# Mutations in an antibody Fv against a gammaproteobacterial cytoplasmic protein

The target, a cytoplasmic protein from Gammaproteobacteria (residues unprefixed): MNQQELLEAINQTMPFGKYKGRKLLDLPEPYLVWFHRQGFPDSKLGRQLALMYEVKLNGLEGMLRQGLKD

The starting Fv (heavy chain H:, light chain L:, each numbered sequentially): VH: EVQLVESGGGLVQPGGSLRLSCAASGFTSSGLSTHWVRQAPGKGLEWVAVIHTYLGLTAYADSVKGRFTISADTSKNTAYLQMNSLRAEDTAVYYCARVSRSSKGALGYWGQGTLVTVSS VL: DIQMTQSPSSLSASVGDRVTITCRASQDISDKLAWYQQKPGKAPKLLIYSASSLQSGVPSRFSGSGSGTDFTLTISSLQPEDFATYYCQQRYDVPFTFGQGTKVEIK

Predicted structure:
Amino acid sequence: MNQQELLEAINQTMPFGKYKGRKLLDLPEPYLVWFHRQGFPDSKLGRQLALMYEVKLNGLEGMLRQGLKD
Amino acid sequence: EVQLVESGGGLVQPGGSLRLSCAASGFTSSGLSTHWVRQAPGKGLEWVAVIHTYLGLTAYADSVKGRFTISADTSKNTAYLQMNSLRAEDTAVYYCARVSRSSKGALGYWGQGTLVTVSS
Amino acid sequence: DIQMTQSPSSLSASVGDRVTITCRASQDISDKLAWYQQKPGKAPKLLIYSASSLQSGVPSRFSGSGSGTDFTLTISSLQPEDFATYYCQQRYDVPFTFGQGTKVEIK
Repeated sequence: MNQQELLEAINQTMPFGKYKGRKLLDLPEPYLVWFHRQGFPDSKLGRQLALMYEVKLNGLEGMLRQGLKD
Repeated sequence: EVQLVESGGGLVQPGGSLRLSCAASGFTSSGLSTHWVRQAPGKGLEWVAVIHTYLGLTAYADSVKGRFTISADTSKNTAYLQMNSLRAEDTAVYYCARVSRSSKGALGYWGQGTLVTVSS
Repeated sequence: DIQMTQSPSSLSASVGDRVTITCRASQDISDKLAWYQQKPGKAPKLLIYSASSLQSGVPSRFSGSGSGTDFTLTISSLQPEDFATYYCQQRYDVPFTFGQGTKVEIK
């Protein structure tokens, strides 16, 4: 895991669904829990969602907000 | 049974160094962040540092930044706090703690603490 | 840094009393607030996470409320084993600061 992957993930926006257009870091925890239970997609987006799940599970999202871009 | 056990505390002179260990056992989940929290005699709790090895994230309280280093050895299920350039104000009981899976970042697991005394 | 201010610093109450402790954050921390209980000579114990969620194994007489900057911990009917110091902690951003503590003494 490198810091560039994490910075990229927090700046990605959700491309579909109820929260389309929202930064992945700002997705609600229940939504990420739902993905975790179904299995994250086998894709770059799926791995990014899994990173956001780990961040939220550990309460570390605040550490990452400084890396957010407009 | 889930346990965290700290070790490595003791008496040290100002300017000295100590390394604290936090051995974890009984955890079925990986990927839980580990924190150090300290408490000076008769005082309140002070957050010191956090590590999450999978995410590669660390952070420190300003009072210890540059002097303390948090690390972990996942093969030994153990976290460490390397404390350098110790000062009298670092005297405290040092707790390690872990997030519980359901607590959304709150510290659900705590060790019993190890005493560090920095005195001439 | 986010400062957490608890009130009161100490209180005395009788068994059966309703006790309320407040915690105020210096900025909006959403619901990212935990409450801990610490008895003398022991490690802290998590009571409440996410401002209002009761940790498993914690008696139902404990409850938390609040969002944003103002938070409360309530003990609905104080028991002798609730003699302890209570701490809030914000979990919004590093450093994850604690309040200064509230000591609860049983009359």

All structures, gains, losses and neutral effects described here were computed rather than measured.

## Tyrosine in place of H:Ser33, alanine in place of H:Lys104, lysine in place of L:Tyr92

Predicted binding deteriorated sharply versus the starting design. The small serine had hydrogen-bonded to target Asn58. The bulky tyrosine bonded to Glu54 instead, the pose shifted, and H:Gly31 and H:His52 also lost their bonds to Asn58. Alanine gave up the salt bridge to Glu29, while L:92 stayed peripheral.

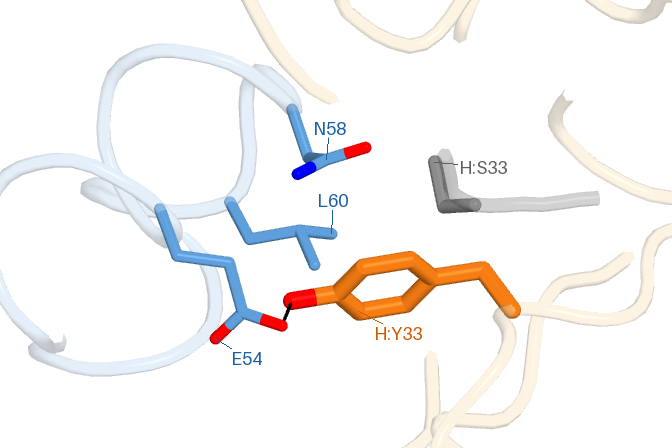
Tyrosine (orange) in place of H:Ser33 (gray), with target Glu54, Asn58 and Leu60 (blue). Here and below, any dashes link polar atoms that lie close in one sampled model; the description keeps to bonds found in a majority of the models.

## Glutamine in place of L:Arg91, tyrosine in place of L:Asp93, tryptophan in place of L:Phe96

Once these mutations were made, the modelled interaction was roughly preserved. Tyrosine extended from Gly62 to Gln66 and tryptophan from Leu60 to Met63, while glutamine only grazed the target. The added contact brought no net benefit, and the starting design remained the running best.

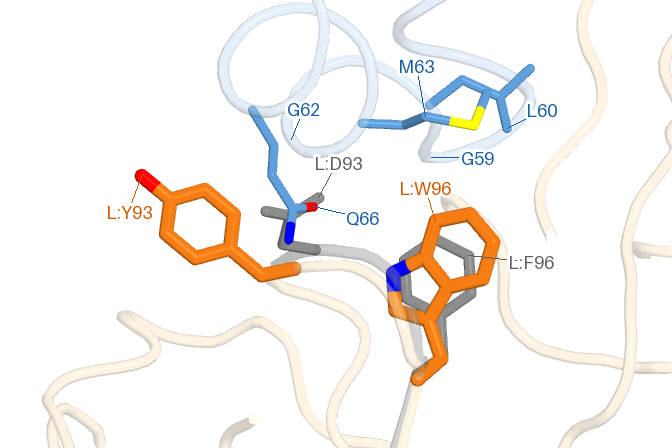
Tryptophan at L:96 and tyrosine at L:93, with target Leu60, Gly62, Met63 and Gln66.

## Asparagine in place of H:His52, lysine in place of L:Arg91

The prediction placed this variant above the running best, and both mutations were carried forward. Asparagine kept histidine's hydrogen bond to Asn58 and its contact with Leu60, while lysine, like arginine, hardly reached the target. The contacts did not explain the gain.

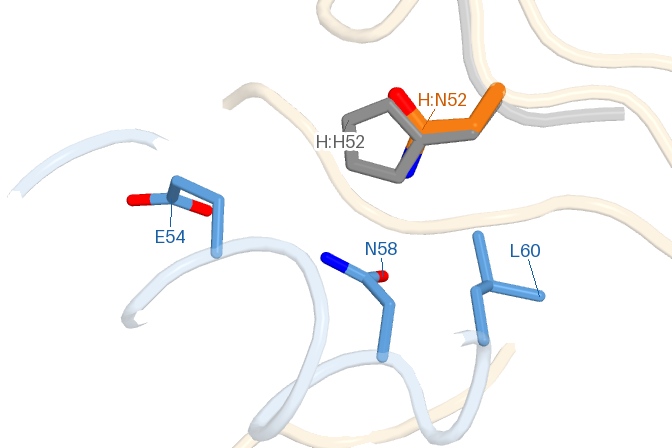
Asparagine in place of H:His52, with target Glu54, Asn58 and Leu60.

## Glutamate in place of both H:Gly31 and L:Lys32

The computed result was a loss. H:Glu31 sat near the acidic Glu54, and L:Glu32 turned a salt bridge with Glu61 into a meeting of like charges. Repulsion, with no new salt bridge to offset it, may have contributed.

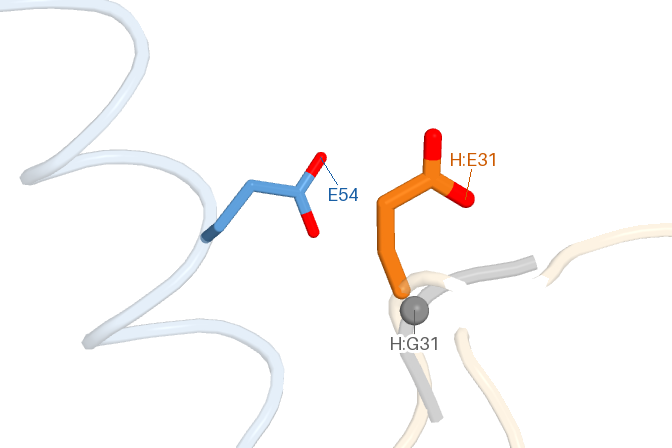
Glutamate in place of H:Gly31, with target Glu54.

## Aspartate in place of H:Tyr54, glutamate in place of H:Gly105, methionine in place of L:Phe96

After these mutations, predicted affinity was much lower. The two aromatic rings had rested against Glu54 and Leu60, and their replacements made only glancing contact, as did the new glutamate. H:Asn52 also lost its hydrogen bond to Asn58, so both packing and polar losses plausibly mattered.

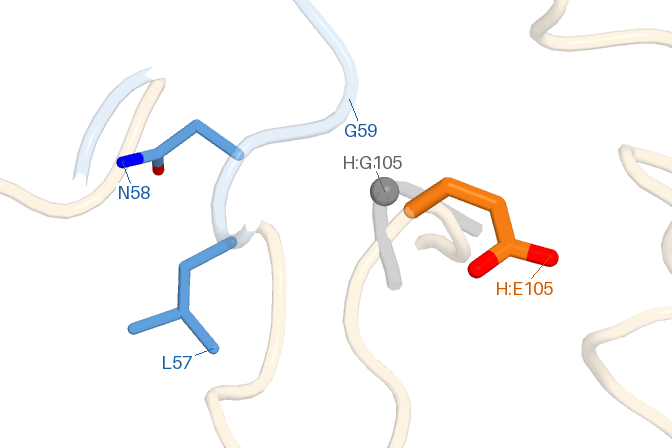
Glutamate in place of H:Gly105, with target Leu57, Asn58 and Gly59.

## Tyrosine in place of both H:Leu55 and H:Arg101, proline in place of L:Asp93

Modelled binding deteriorated versus the running best. In a shifted pose, H:Tyr55 met Leu6 and Leu60 rather than Glu54 and Val55, and proline lay against Arg65. The arginine's salt bridge to Glu54 disappeared, along with the bonds from H:Gly31 and H:Ser33 to Asn58.

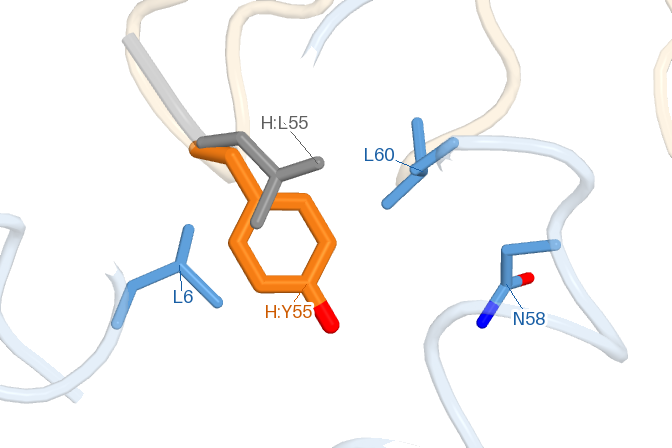
Tyrosine in place of H:Leu55, with target Leu6, Asn58 and Leu60 and the earlier binder superposed on the new pose.

## Histidine in place of H:Ser33, methionine in place of H:Arg101, phenylalanine in place of L:Val94

With these mutations made, the predicted interaction was severely undermined. Serine had bonded to Asn58, arginine had paired with Glu54, and valine had touched Met63. The variant could not be placed reliably on the target, leaving its new contacts unknown.

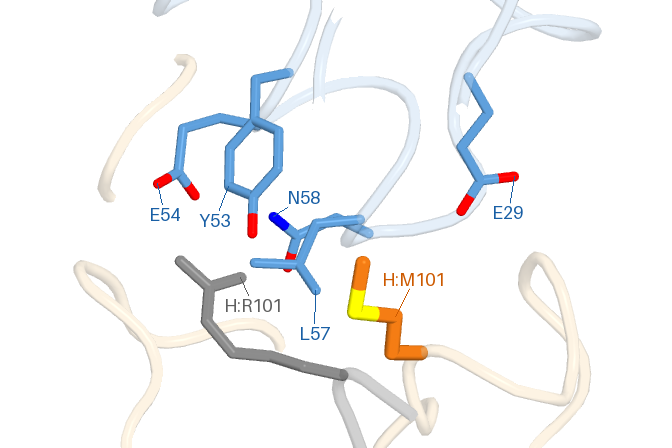
Methionine in place of H:Arg101, with target Glu29, Glu54, Leu57 and Asn58.

## Glutamate in place of both H:Gly31 and L:Lys32, threonine in place of H:Val99

The calculation put this variant above the running best, and all three mutations were kept. Both glutamates lay near like charges, but L:Glu32 now formed a salt bridge with Arg65. Hydrogen bonds to Asn58 gave way to packing of H:Val50 and H:Asn52 against Met63, and of H:Leu55 against Leu60.

The same glutamates had fared worse without threonine, so it made the difference in this combination. Valine had merely brushed Asn58 and threonine had no lasting target contact, which suggested an indirect effect on how the binder sat.

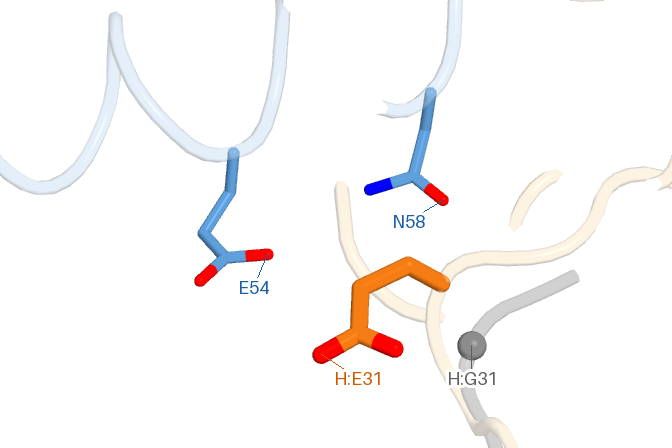
Glutamate in place of H:Gly31, with target Glu54 and Asn58 and the earlier binder superposed on the new pose.

## Aspartate in place of H:Ser33, glutamate in place of H:Leu55

The predicted outcome was a large loss, with no dependable binding geometry. Leucine had nestled among Leu6, Leu60 and Leu64, and serine had bordered Leu60 and Met63. Carboxylates are costly to strip of water and probably suited this nonpolar patch poorly.

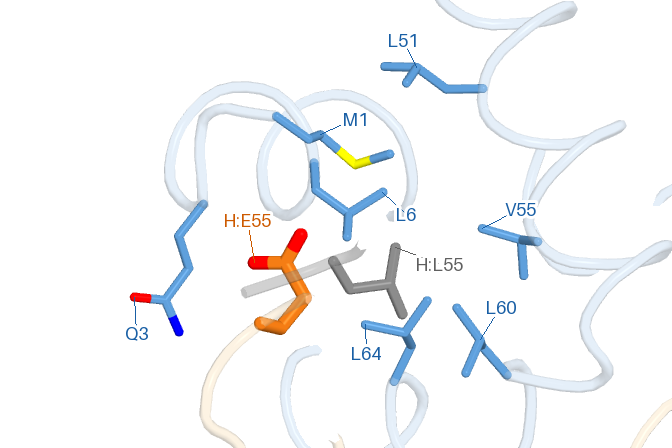
Glutamate in place of H:Leu55, with target Leu6, Leu60 and Leu64.

## Phenylalanine in place of H:Tyr54, isoleucine in place of H:Leu55, glycine in place of L:Val94

After these changes, computed affinity was lower. Phenylalanine preserved the contacts with Leu51 and Glu54, but the β-branched isoleucine exchanged Leu60 and Leu64 for Glu54 and Val55. Glycine bonded to the Gly62 backbone but lost valine's hold on Gln66. Side-chain shape may have mattered as well as hydrophobicity.

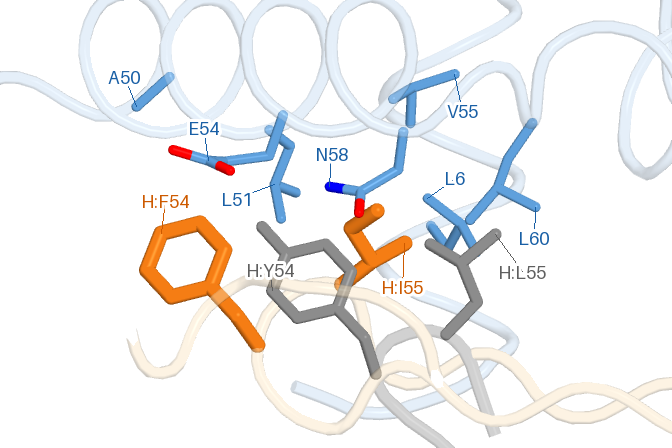
Isoleucine at H:55 and phenylalanine at H:54, with target Leu6, Leu51, Glu54 and Val55.

## Tyrosine in place of L:Glu32, isoleucine in place of L:Asp93, leucine in place of L:Phe96

Predicted binding held about steady, and the variant was not adopted. Tyrosine replaced glutamate's mixed charge interactions with hydrogen bonds to Glu61 and Arg65, and isoleucine settled against Arg65 and Gln66. Leucine lost the ring's contacts with Gly62 and Met63, perhaps cancelling any benefit.

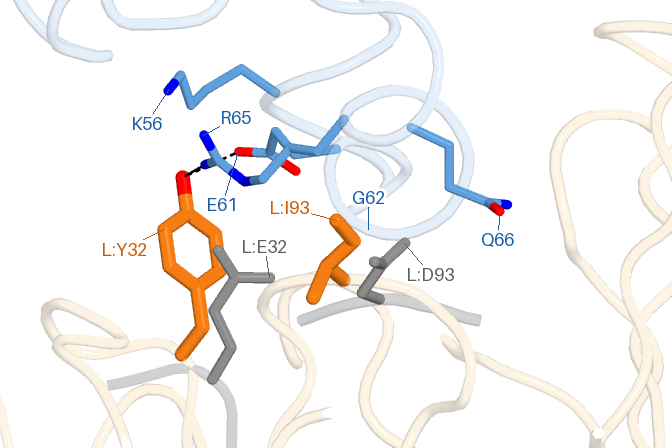
Tyrosine at L:32 and isoleucine at L:93, with target Glu61, Arg65 and Gln66.

## Serine in place of H:Leu57, methionine in place of H:Leu107, leucine in place of L:Asp93

Once these mutations were made, the modelled interaction was strengthened, and this variant became the running best. L:Leu93 lay against Arg65 and Gln66, which aspartate had only skimmed, plausibly using their aliphatic stems. Serine surrendered packing against Leu6 and Met63, while the H:Leu55 backbone gained a hydrogen bond to Gln3. Neither residue at H:107 made persistent target contact. No single mutation could be credited.

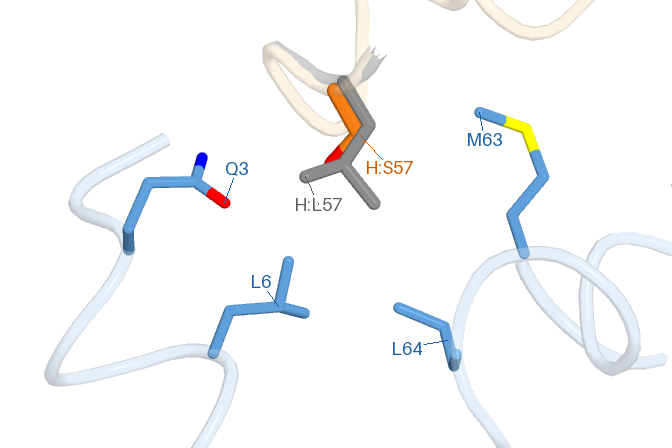
Serine in place of H:Leu57, with target Gln3, Leu6, Met63 and Leu64.

## Aspartate in place of H:Glu31, valine in place of L:Glu32

The prediction placed this variant about level with the running best, which was retained. Aspartate hydrogen-bonded to Asn58 but remained near Glu54. Valine removed both the attraction to Arg65 and the repulsion from Glu61, possibly an even trade.

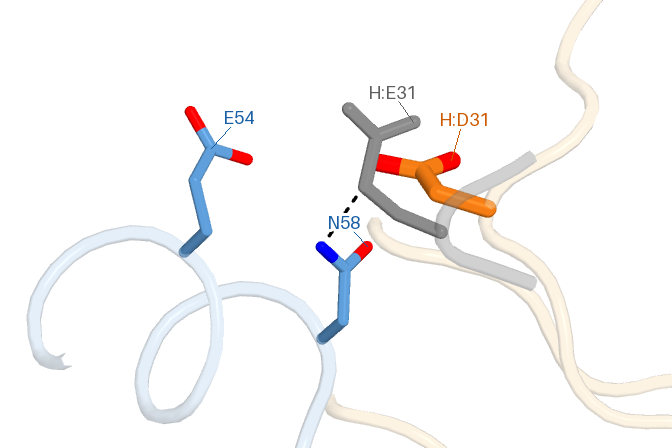
Aspartate in place of H:Glu31, with target Glu54 and Asn58.

## Glutamate in place of H:Leu55, aspartate in place of L:Leu93

The computed verdict was a heavy loss. Glutamate kept Leu6 but lost Leu60, Leu64 and the backbone bond to Gln3, while aspartate loosened the contact with Arg65 and Gln66. Acids appeared to be poor substitutes for this pair of leucines.

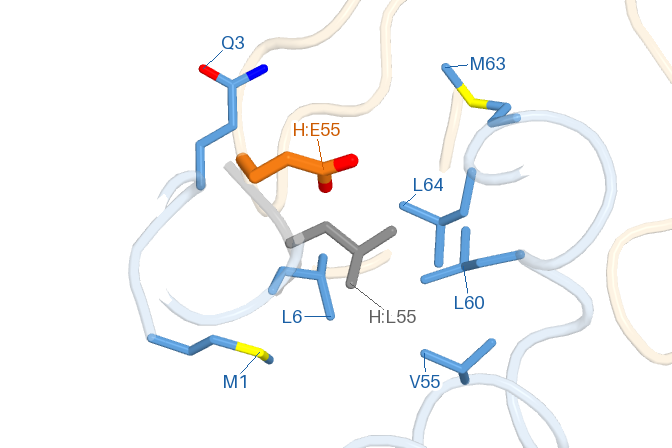
Glutamate in place of H:Leu55, with target Gln3, Leu6, Leu60 and Leu64.

## Glycine in place of both H:Tyr54 and L:Leu93, isoleucine in place of H:Leu55

After these mutations, expected affinity was far lower. The glycines removed packing against Leu51 and Glu54 on one side and Arg65 and Gln66 on the other, and may have made the loops more flexible. Isoleucine touched Met63 instead of Leu60 and lacked the bond to Gln3.

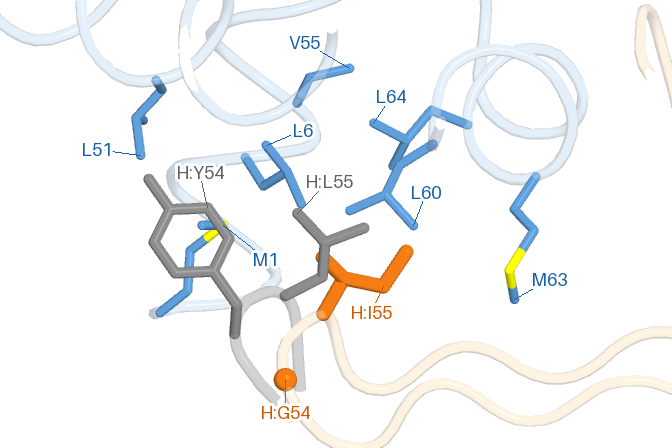
Isoleucine at H:55 and glycine at H:54, with target Leu6, Leu51, Leu60 and Met63.

## Isoleucine in place of H:Ser33, histidine in place of H:Ser57, lysine in place of H:Arg101

Predicted binding deteriorated greatly versus the running best. Isoleucine reached Leu60, and histidine engaged Gln3 and Leu6, where the serines had made little contact. Lysine, despite its charge, did not reproduce arginine's salt bridge to Glu54, and H:Tyr54 left Leu51. These losses may have outweighed the additions.

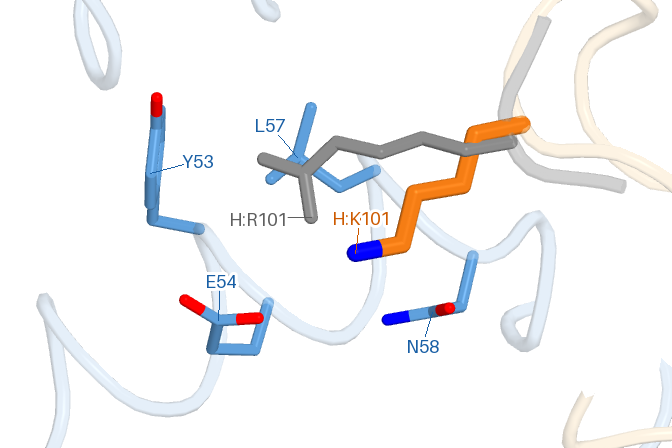
Lysine in place of H:Arg101, with target Tyr53, Glu54, Leu57 and Asn58.

## Arginine in place of H:Tyr54, tyrosine in place of H:Arg101, methionine in place of L:Leu93

With these mutations made, the modelled interaction was weakened. The salt bridge to Glu54 moved from H:101 to H:54, at the expense of the Leu51 contact. Tyrosine still met target Leu57, and methionine kept Arg65 and Gln66. Supplying the same charge from another loop apparently did not suffice.

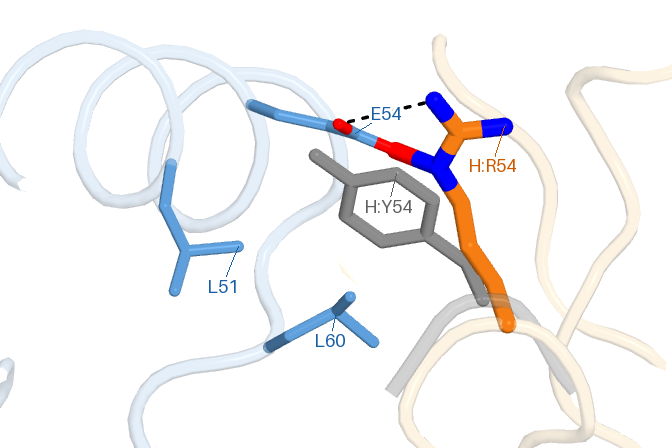
Arginine in place of H:Tyr54, with target Leu51, Glu54 and Leu60.

## The final design and what the target favored

The overall best variant carried H:Glu31, H:Asn52, H:Ser57, H:Thr99, H:Met107, L:Glu32, L:Lys91 and L:Leu93. It was predicted to bind far better than the starting design, through a confidently modelled interface.

Its sequence: VH: EVQLVESGGGLVQPGGSLRLSCAASGFTSSELSTHWVRQAPGKGLEWVAVINTYLGSTAYADSVKGRFTISADTSKNTAYLQMNSLRAEDTAVYYCARTSRSSKGAMGYWGQGTLVTVSS VL: DIQMTQSPSSLSASVGDRVTITCRASQDISDELAWYQQKPGKAPKLLIYSASSLQSGVPSRFSGSGSGTDFTLTISSLQPEDFATYYCQQKYLVPFTFGQGTKVEIK

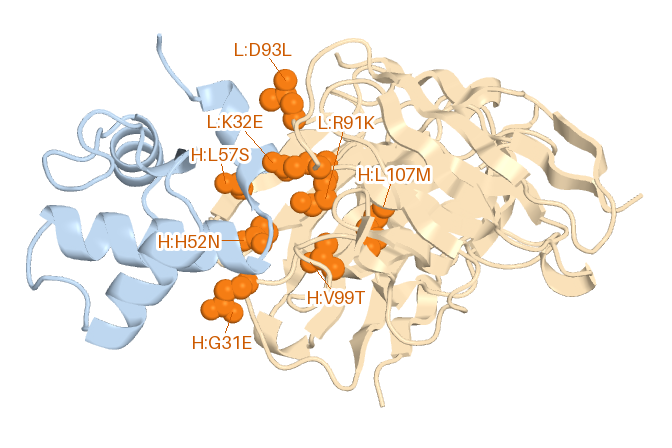
The final complex, with the target pale blue, the binder pale orange and the mutated side chains as orange spheres.

Because mutations always came in groups, preferences at single positions remained inferences. In the heavy chain, the predictions favored leucine at H:55 against Leu6, Leu60 and Leu64, tyrosine at H:54 against Leu51 and Glu54, and compact residues at H:50 and H:52 beside Met63. Arginine at H:101 and lysine at H:104 supplied positive partners for Glu54 and Glu29.

In the light chain, they favored nonpolar side chains at L:93, L:94 and L:96 along the helix from Gly62 to Gln66. L:32, facing opposite charges, was more tolerant. The paired glutamates there and at H:31 were favored only with threonine at H:99.

The predictions argued against enlarging H:Ser33, putting an acid into the leucine patch, cutting packing side chains down to glycine, and replacing H:Tyr54, H:Leu55 or H:Arg101, even with close chemical relatives.